The binder covered a largely helical surface of a phasin family protein, where a cluster of phenylalanines lay between a polar, partly charged stretch and a patch of proline and leucine. The binder was an 81-residue minibinder that met this surface with two helices.

Target sequence: MNDTMMQPLESMKAMLNMQADALSKTVEAQQKAGEAFTEFFRTEASKAQSLKSPEEFLEFNVSSCQKLFELLKSQGEVFNSVAEETREAVMKMYTPASK

Starting binder sequence: SEQVERDMRQIVLIWQRLAELAEQIEEYQKKIASSDEDDDDEGEEDEAIIPPLIRQMFALFVLLNRLVDRIAAAVAAEESS

Computed backbone of the complex, before any changes:
Amino acid sequence: MNDTMMQPLESMKAMLNMQADALSKTVEAQQKAGEAFTEFFRTEASKAQSLKSPEEFLEFNVSSCQKLFELLKSQGEVFNSVAEETREAVMKMYTPASK
Amino acid sequence: SEQVERDMRQIVLIWQRLAELAEQIEEYQKKIASSDEDDDDEGEEDEAIIPPLIRQMFALFVLLNRLVDRIAAAVAAEESS
């Protein structure tokens, strides 16, 4: 095992593996927050059906994005944990010679 | 305009699809949770279905953002003319 010698191809394979791991952990996070997201999307889908004008759609998009970010932040322990584990895995993979 | 009306209709359909996908994910999550206590033959396939559903949701968000951007550009163009 050549942990001290990383070739461009090996670095790319390692990054793809980390992406797959991050996706798997995102699925786990979604599983724990599924009821909240289901209710959110049901509510927004119902509101979208009542919109009539392009301006209403633009305002709706801003509002929905804000609500989604707030929902993600309220579930942040799960999503922050996934992001932090991914960041740590990347840091361990690359031995920084400089910043 | 006709393109803006089509884009708005697509946005409504995308939100409906997102809600359907979220419901499917939640249903499989509950199915997996209830089957963990008992040994059965089906649980493993249900778990494999969720990641593709999440990927579809991400793809729909990308499309949604493109449609909204196009509507915003059309509204701005009408205000300029």

All structures and outcomes here were predicted by computer, and binding was never measured.

On the binder's first helix, W15 sat among target F40, F41, E44, A45, A48, F60 and S64. Binder M8, I11 and V12 covered target F57, while binder L18, A19 and A22 surrounded target F41. The second helix ran past target P54, L58 and N61. Each round mutated the best design so far, called the reference, and was compared with it.

## Round 1: V4I and E26V

Binder V4 rested on target P54. Binder E26 lay against target G34 and the like-charged E35, and hydrogen-bonded to T38. Predicted affinity decreased, and the starting design remained the reference. I4 still touched target P54, but V26 kept only G34, and several outlying contacts disappeared. Losing the hydrogen bond may have outweighed any relief from charge repulsion.

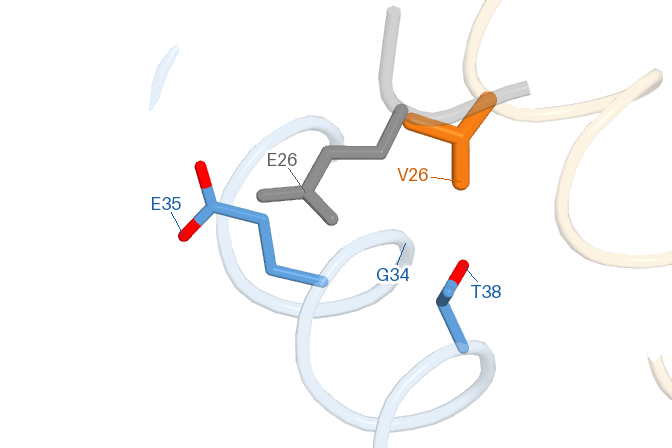
Binder E26V beside target G34, E35 and T38, with the old side chain gray, the new one orange and target residues blue. Here and below, any dashes link polar atoms that lie close in one sampled model; the text goes by what most predictions agree on, which may be fewer bonds.

## Round 2: L18P and R55Y

Binder L18 leaned on target F41, while R55, on the second helix, had no consistent partner. Predicted affinity decreased sharply, and the binder could not be placed reliably. Proline lacks the backbone NH needed for helical hydrogen bonding, so L18P probably distorted the first helix.

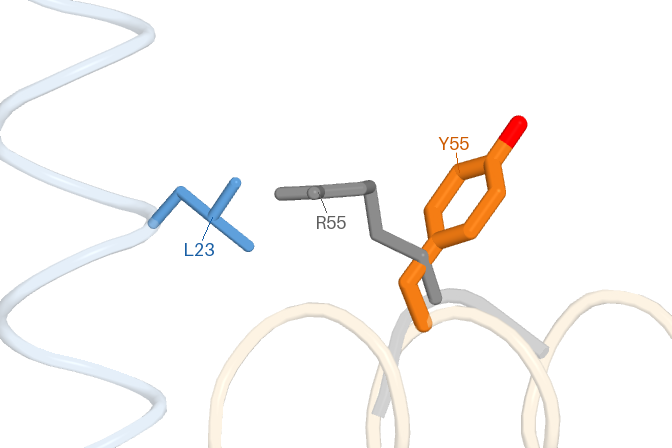
Binder R55Y near target L23, with the variant overlaid on the reference pose.

## Round 3: K30R and V75E

Binder K30 grazed target E35, and V75, late in the second helix, touched target L58. The pair increased predicted affinity and became part of the reference. E75 now lay against target P54, R30 made no lasting contact, and contacts with target V27 and Q31 were lost. These changes did not explain the gain.

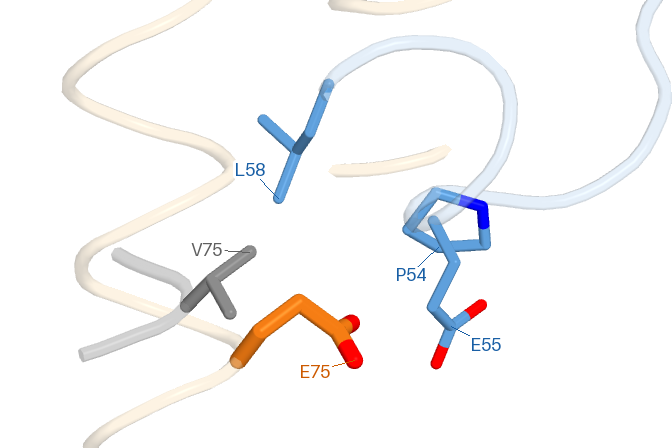
Binder V75E with target P54, E55 and L58.

## Round 4: A19G and A33R

Binder A19 nestled against target F41 and R42, whereas A33 only brushed target V27 and Q31. A large decrease in predicted affinity followed, with no dependable binding mode. Glycine may have loosened the helix while removing a useful methyl group, although the bulky arginine could also have interfered.

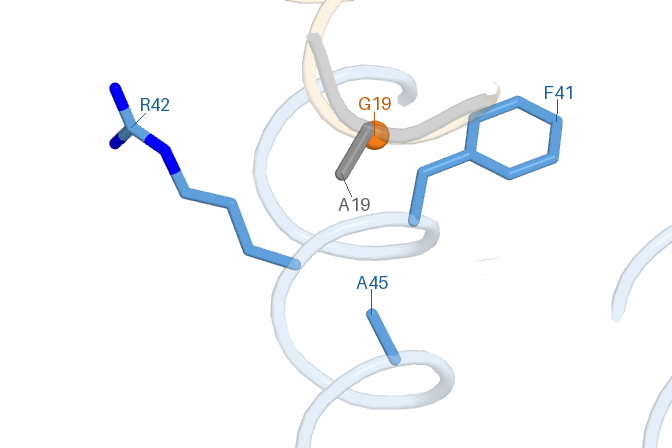
Binder A19G overlaid on the reference pose, near target F41, R42 and A45.

## Round 5: L18A and R30W

Binder L18 contacted target F41, and R30 lacked a regular partner. Predicted affinity decreased steeply. The binder shifted, with A18 still touching target F41, W30 meeting target E35, and I54 reaching target A20 and L23. Alanine probably covered the phenylalanine less well, and tryptophan may have encouraged the shift.

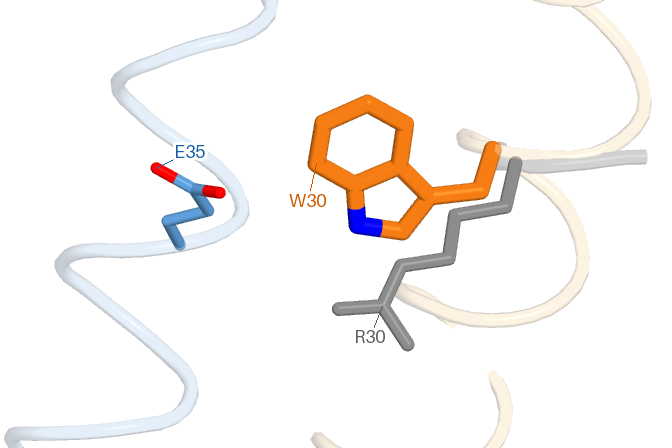
Binder R30W beside target E35, with the old binder overlaid on the new pose.

## Round 6: L18K and I71V

Binder L18 adjoined target F41, and I71, on the second helix, spanned target P54 and L58. These mutations greatly decreased predicted affinity and left the binder's position uncertain. Burying a lysine charge in a hydrophobic cluster was a likely cost, and the shorter valine may have thinned the packing elsewhere.

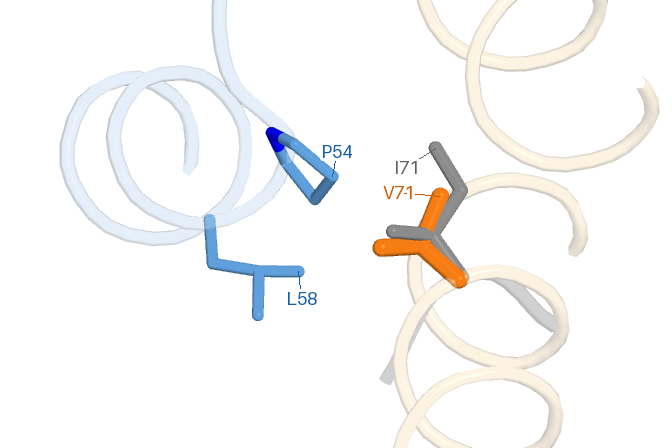
Binder I71V overlaid on the reference pose, beside target P54 and L58.

## Round 7: M8L and Q16N

Binder M8 lay across target P54 and F57, while Q16 skimmed target A45 and Q49. Predicted affinity decreased markedly, and no trustworthy complex emerged. Both mutations were chemically conservative, but branched leucine may have fitted less well than flexible methionine, and asparagine is a poorer helix former than glutamine.

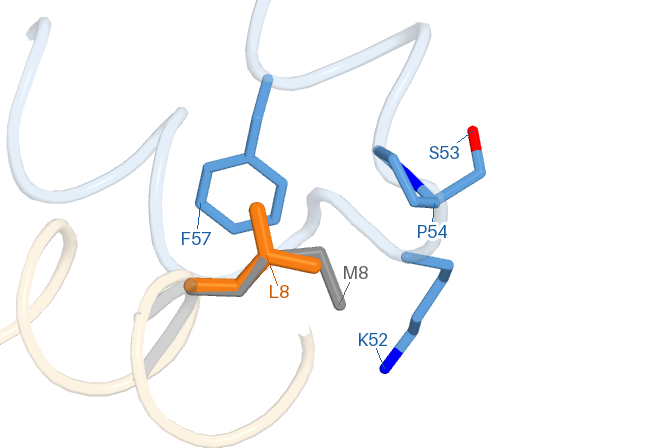
Binder M8L overlaid on the reference pose, near target P54 and F57.

## Round 8: I11K and L18E

Binder I11 and L18 touched target F57 and F41, respectively. There was a large decrease in predicted affinity, and the new contacts could not be assigned with confidence. Each mutation put a charge where a hydrophobic side chain had met a ring, probably making water more costly to exclude.

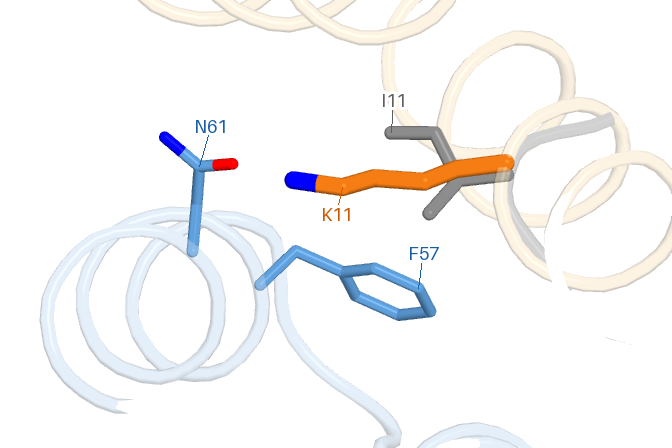
Binder I11K overlaid on the reference pose, near target F57 and N61.

## Round 9: M8Y and N65Q

Binder M8 bridged target P54 and F57, and N65 made glancing contact with target N61. Predicted affinity decreased heavily, with no well-defined placement of the binder. A rigid tyrosine ring may have been too large for the methionine's site, though its effect was not separated from that of N65Q.

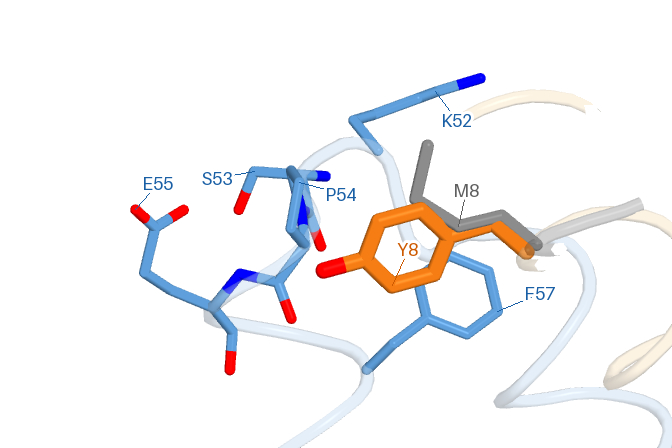
Binder M8Y overlaid on the reference pose, near target K52, P54 and F57.

## Round 10: L18M and L64K

Binder L18 pressed against target F41, while L64, on the second helix, scarcely reached target N61. Predicted affinity increased, and both mutations were carried forward in the reference. M18 preserved the contact with target F41, and K64 hydrogen-bonded to target N61, although binder A19 left target R42 and binder F61 left target F41.

Methionine plausibly offered an adaptable hydrophobic surface, while lysine could donate a hydrogen bond to the amide, which leucine could not. Either or both could have produced the gain.

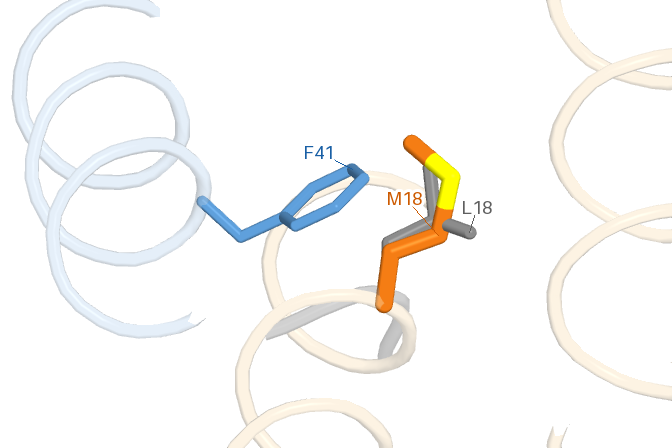
Binder L18M beside target F41.

## Round 11: A22N and E26N

Binder A22 touched target F41 and made a backbone hydrogen bond to T38. Binder E26 also bonded to target T38, beside G34 and E35. The result was a decrease in predicted affinity. Both asparagines bonded to target T38, N22 added target F37, and N26 bonded to the backbone of target G34, but binder E23 lost its packing against target R42. The new bonds may not have repaid asparagine's low helix propensity.

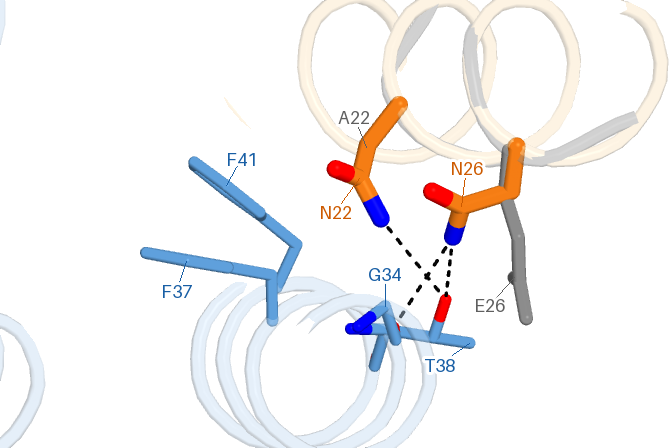
Binder A22N and E26N with target G34, F37, T38 and F41, the old binder overlaid on the new pose.

## Round 12: E26Q and D40T

Binder E26 bonded to target T38 close to the negative E35, and binder D40 had no stable contact. Predicted affinity was essentially unchanged, so the reference stayed. Q26 retained the bond and the contacts with target G34 and E35, while T40 remained unengaged. Removing the charge brought no evident benefit, suggesting that the repulsion was mild.

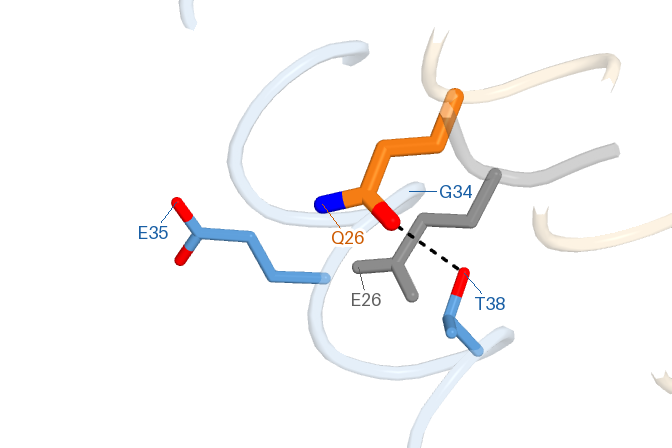
Binder E26Q with target G34, E35 and T38.

## Round 13: M8Q and E26Q

Binder M8 covered target P54 and F57, and E26 met target G34, E35 and T38. Predicted affinity held about level, and neither mutation was kept. Q8 touched only target F57, while Q26 kept its predecessor's partners and added packing against target T38. Glutamine, unbranched and flexible like methionine, may have been an adequate match in shape at position 8.

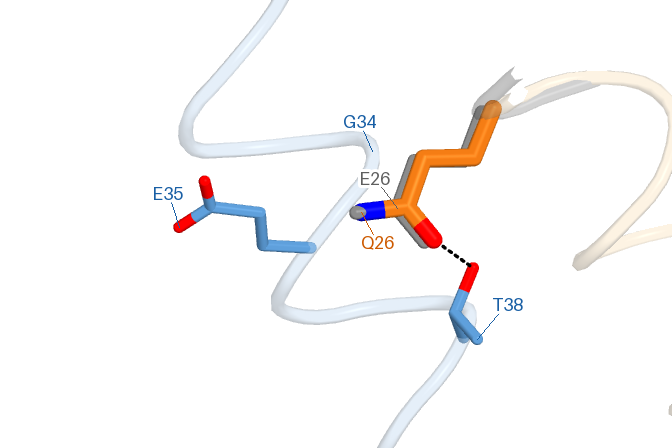
Binder E26Q beside target G34, E35 and T38.

## Round 14: M8I and K64R

Binder M8 sat against target P54 and F57, and K64 hydrogen-bonded to target N61. Predicted affinity decreased sharply, leaving the binding geometry unresolved. Isoleucine's branch near the backbone may have fitted poorly, or arginine's broad tip may have failed to reproduce lysine's bond.

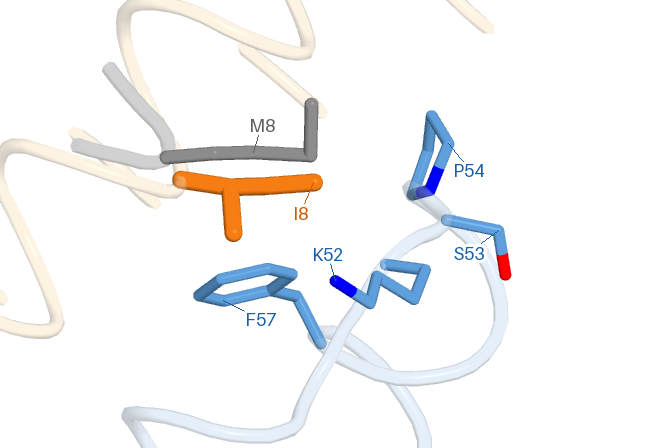
Binder M8I overlaid on the reference pose, near target P54 and F57.

## Round 15: E23W and N65M

Binder E23 formed a salt bridge with target R42, while N65 lightly touched target N61 and C65. This pair decreased predicted affinity. W23 merely grazed target T38, M65 reached target L9, M12 and C65, and binder I71 lost target L58. The added hydrophobic contacts apparently did not make up for the lost salt bridge and packing.

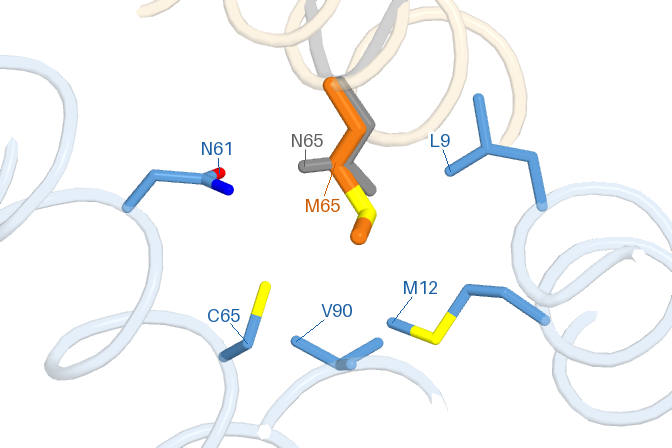
Binder N65M with target L9, M12, N61 and C65, the old binder overlaid on the new pose.

## Round 16: A19V and E23H

Binder A19 touched target F41, and E23, one turn along, paired with target R42. Predicted affinity showed a large decrease. V19 contacted both target residues, but H23 only brushed target T38. Loss of the salt bridge was again a plausible cause, perhaps compounded by valine's weak preference for helices.

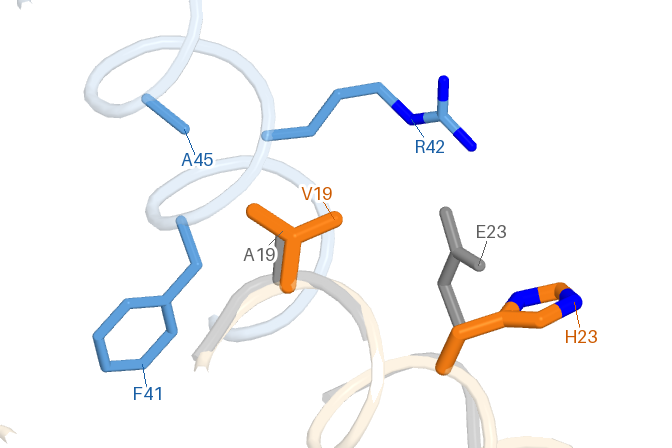
Binder A19V and E23H with target F41, R42 and A45, the old binder overlaid on the new pose.

## Round 17: W15V and A22F

Binder W15 filled the site lined by target F40, F41 and F60, while A22 sat close to target T38 and F41. Predicted affinity decreased greatly, and the modelled arrangement was unreliable. Valine probably left much of the tryptophan's site empty, and phenylalanine may have crowded the space that alanine had occupied.

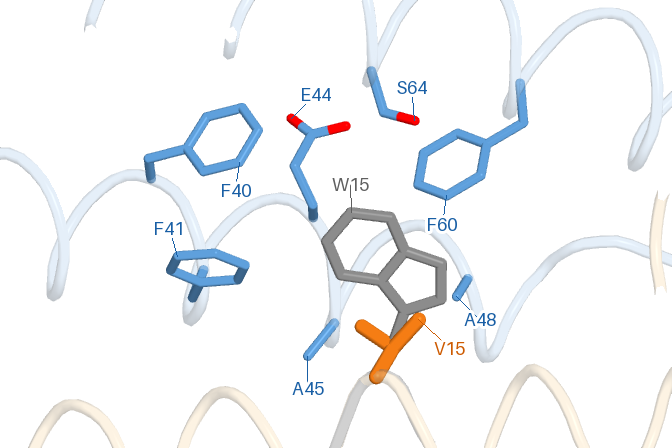
Binder W15V overlaid on the reference pose, among target F40, F41, E44 and F60.

## Round 18: A19L and E26Q

Binder A19 abutted target F41, and E26 lay by target G34, E35 and T38. Little change in predicted affinity resulted, and the reference was retained. L19 reached target F41 and R42, Q26 kept the hydrogen bond to target T38, and E23 lost its packing against target R42. Leucine seemed to fit, perhaps trading one contact for another.

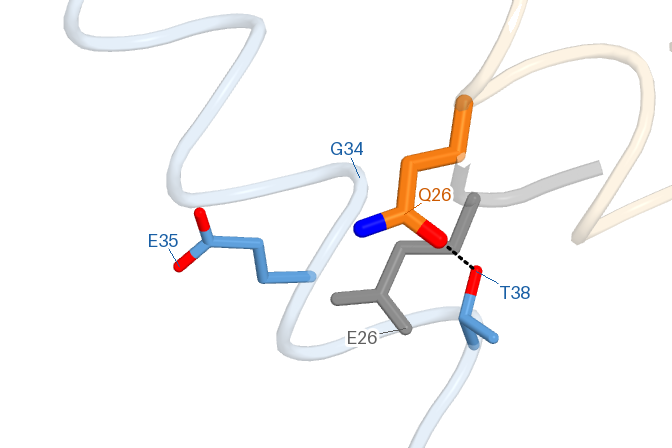
Binder E26Q near target G34, E35 and T38.

## Round 19: M8I and E26T

Binder M8 contacted target P54 and F57, and E26 hydrogen-bonded to target T38. Predicted affinity decreased. I8 and T26 preserved these interactions, and T26 added a bond to the backbone of target G34, so the contacts did not explain the loss. Both new side chains branch next to the backbone, which may have destabilized the helix.

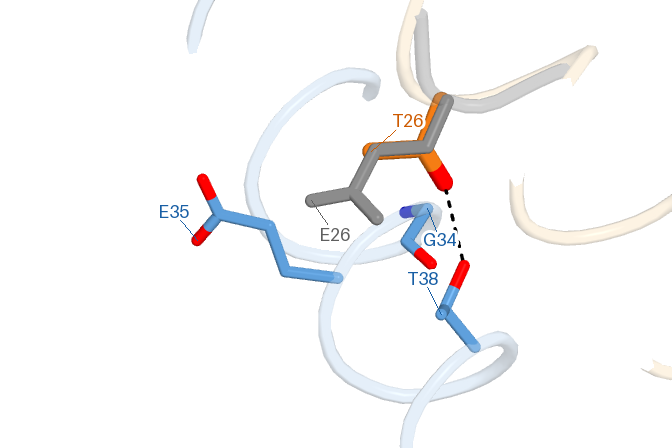
Binder E26T with target G34, E35 and T38.

## The resulting design and its interface

The best design was the reference from round 10, carrying L18M, K30R, L64K and V75E. Its predicted affinity was greatly increased over the start, and its interface was modelled with confidence. In this complex binder R30 formed a salt bridge with target E35, which had not been evident in round 3.

Final binder sequence: SEQVERDMRQIVLIWQRMAELAEQIEEYQRKIASSDEDDDDEGEEDEAIIPPLIRQMFALFVLKNRLVDRIAAAEAAEESS

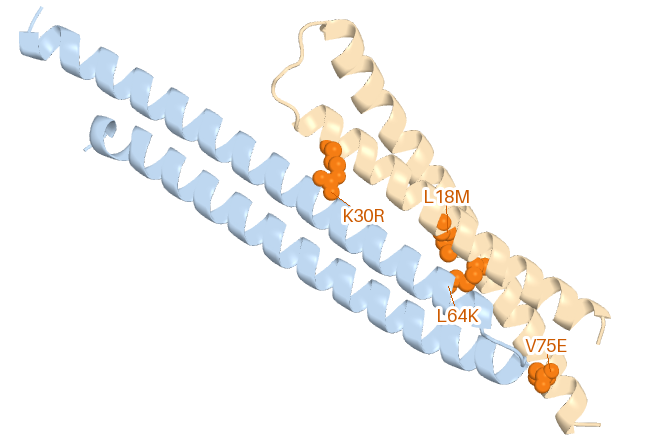
The final complex, with the target pale blue, the binder pale orange and the side chains that differ from the start as orange spheres.

Because mutations came in pairs, preferences at single positions remained inferences. The predictions favored a hydrophobic face on the binder's first helix, with a large aromatic at 15, nonpolar residues at 11 and 12 against target F57, and methionine or leucine at 18 against target F41. Binder position 19 accepted alanine or leucine, 22 did best as alanine, and 8 suited a flexible, unbranched methionine or glutamine.

Around that core, the predictions favored binder glutamate at 23 for target R42, glutamate or glutamine at 26 for target T38, and arginine at 30 near target E35. On the second helix they favored lysine at 64 for target N61, with binder I71, A72 and E75 covering target P54 and L58. They disfavored designs that put charges against the target's phenylalanines, shrank the central hydrophobic side chains, gave up the salt bridge to target R42, or brought poor helix formers into the contact face of the first helix.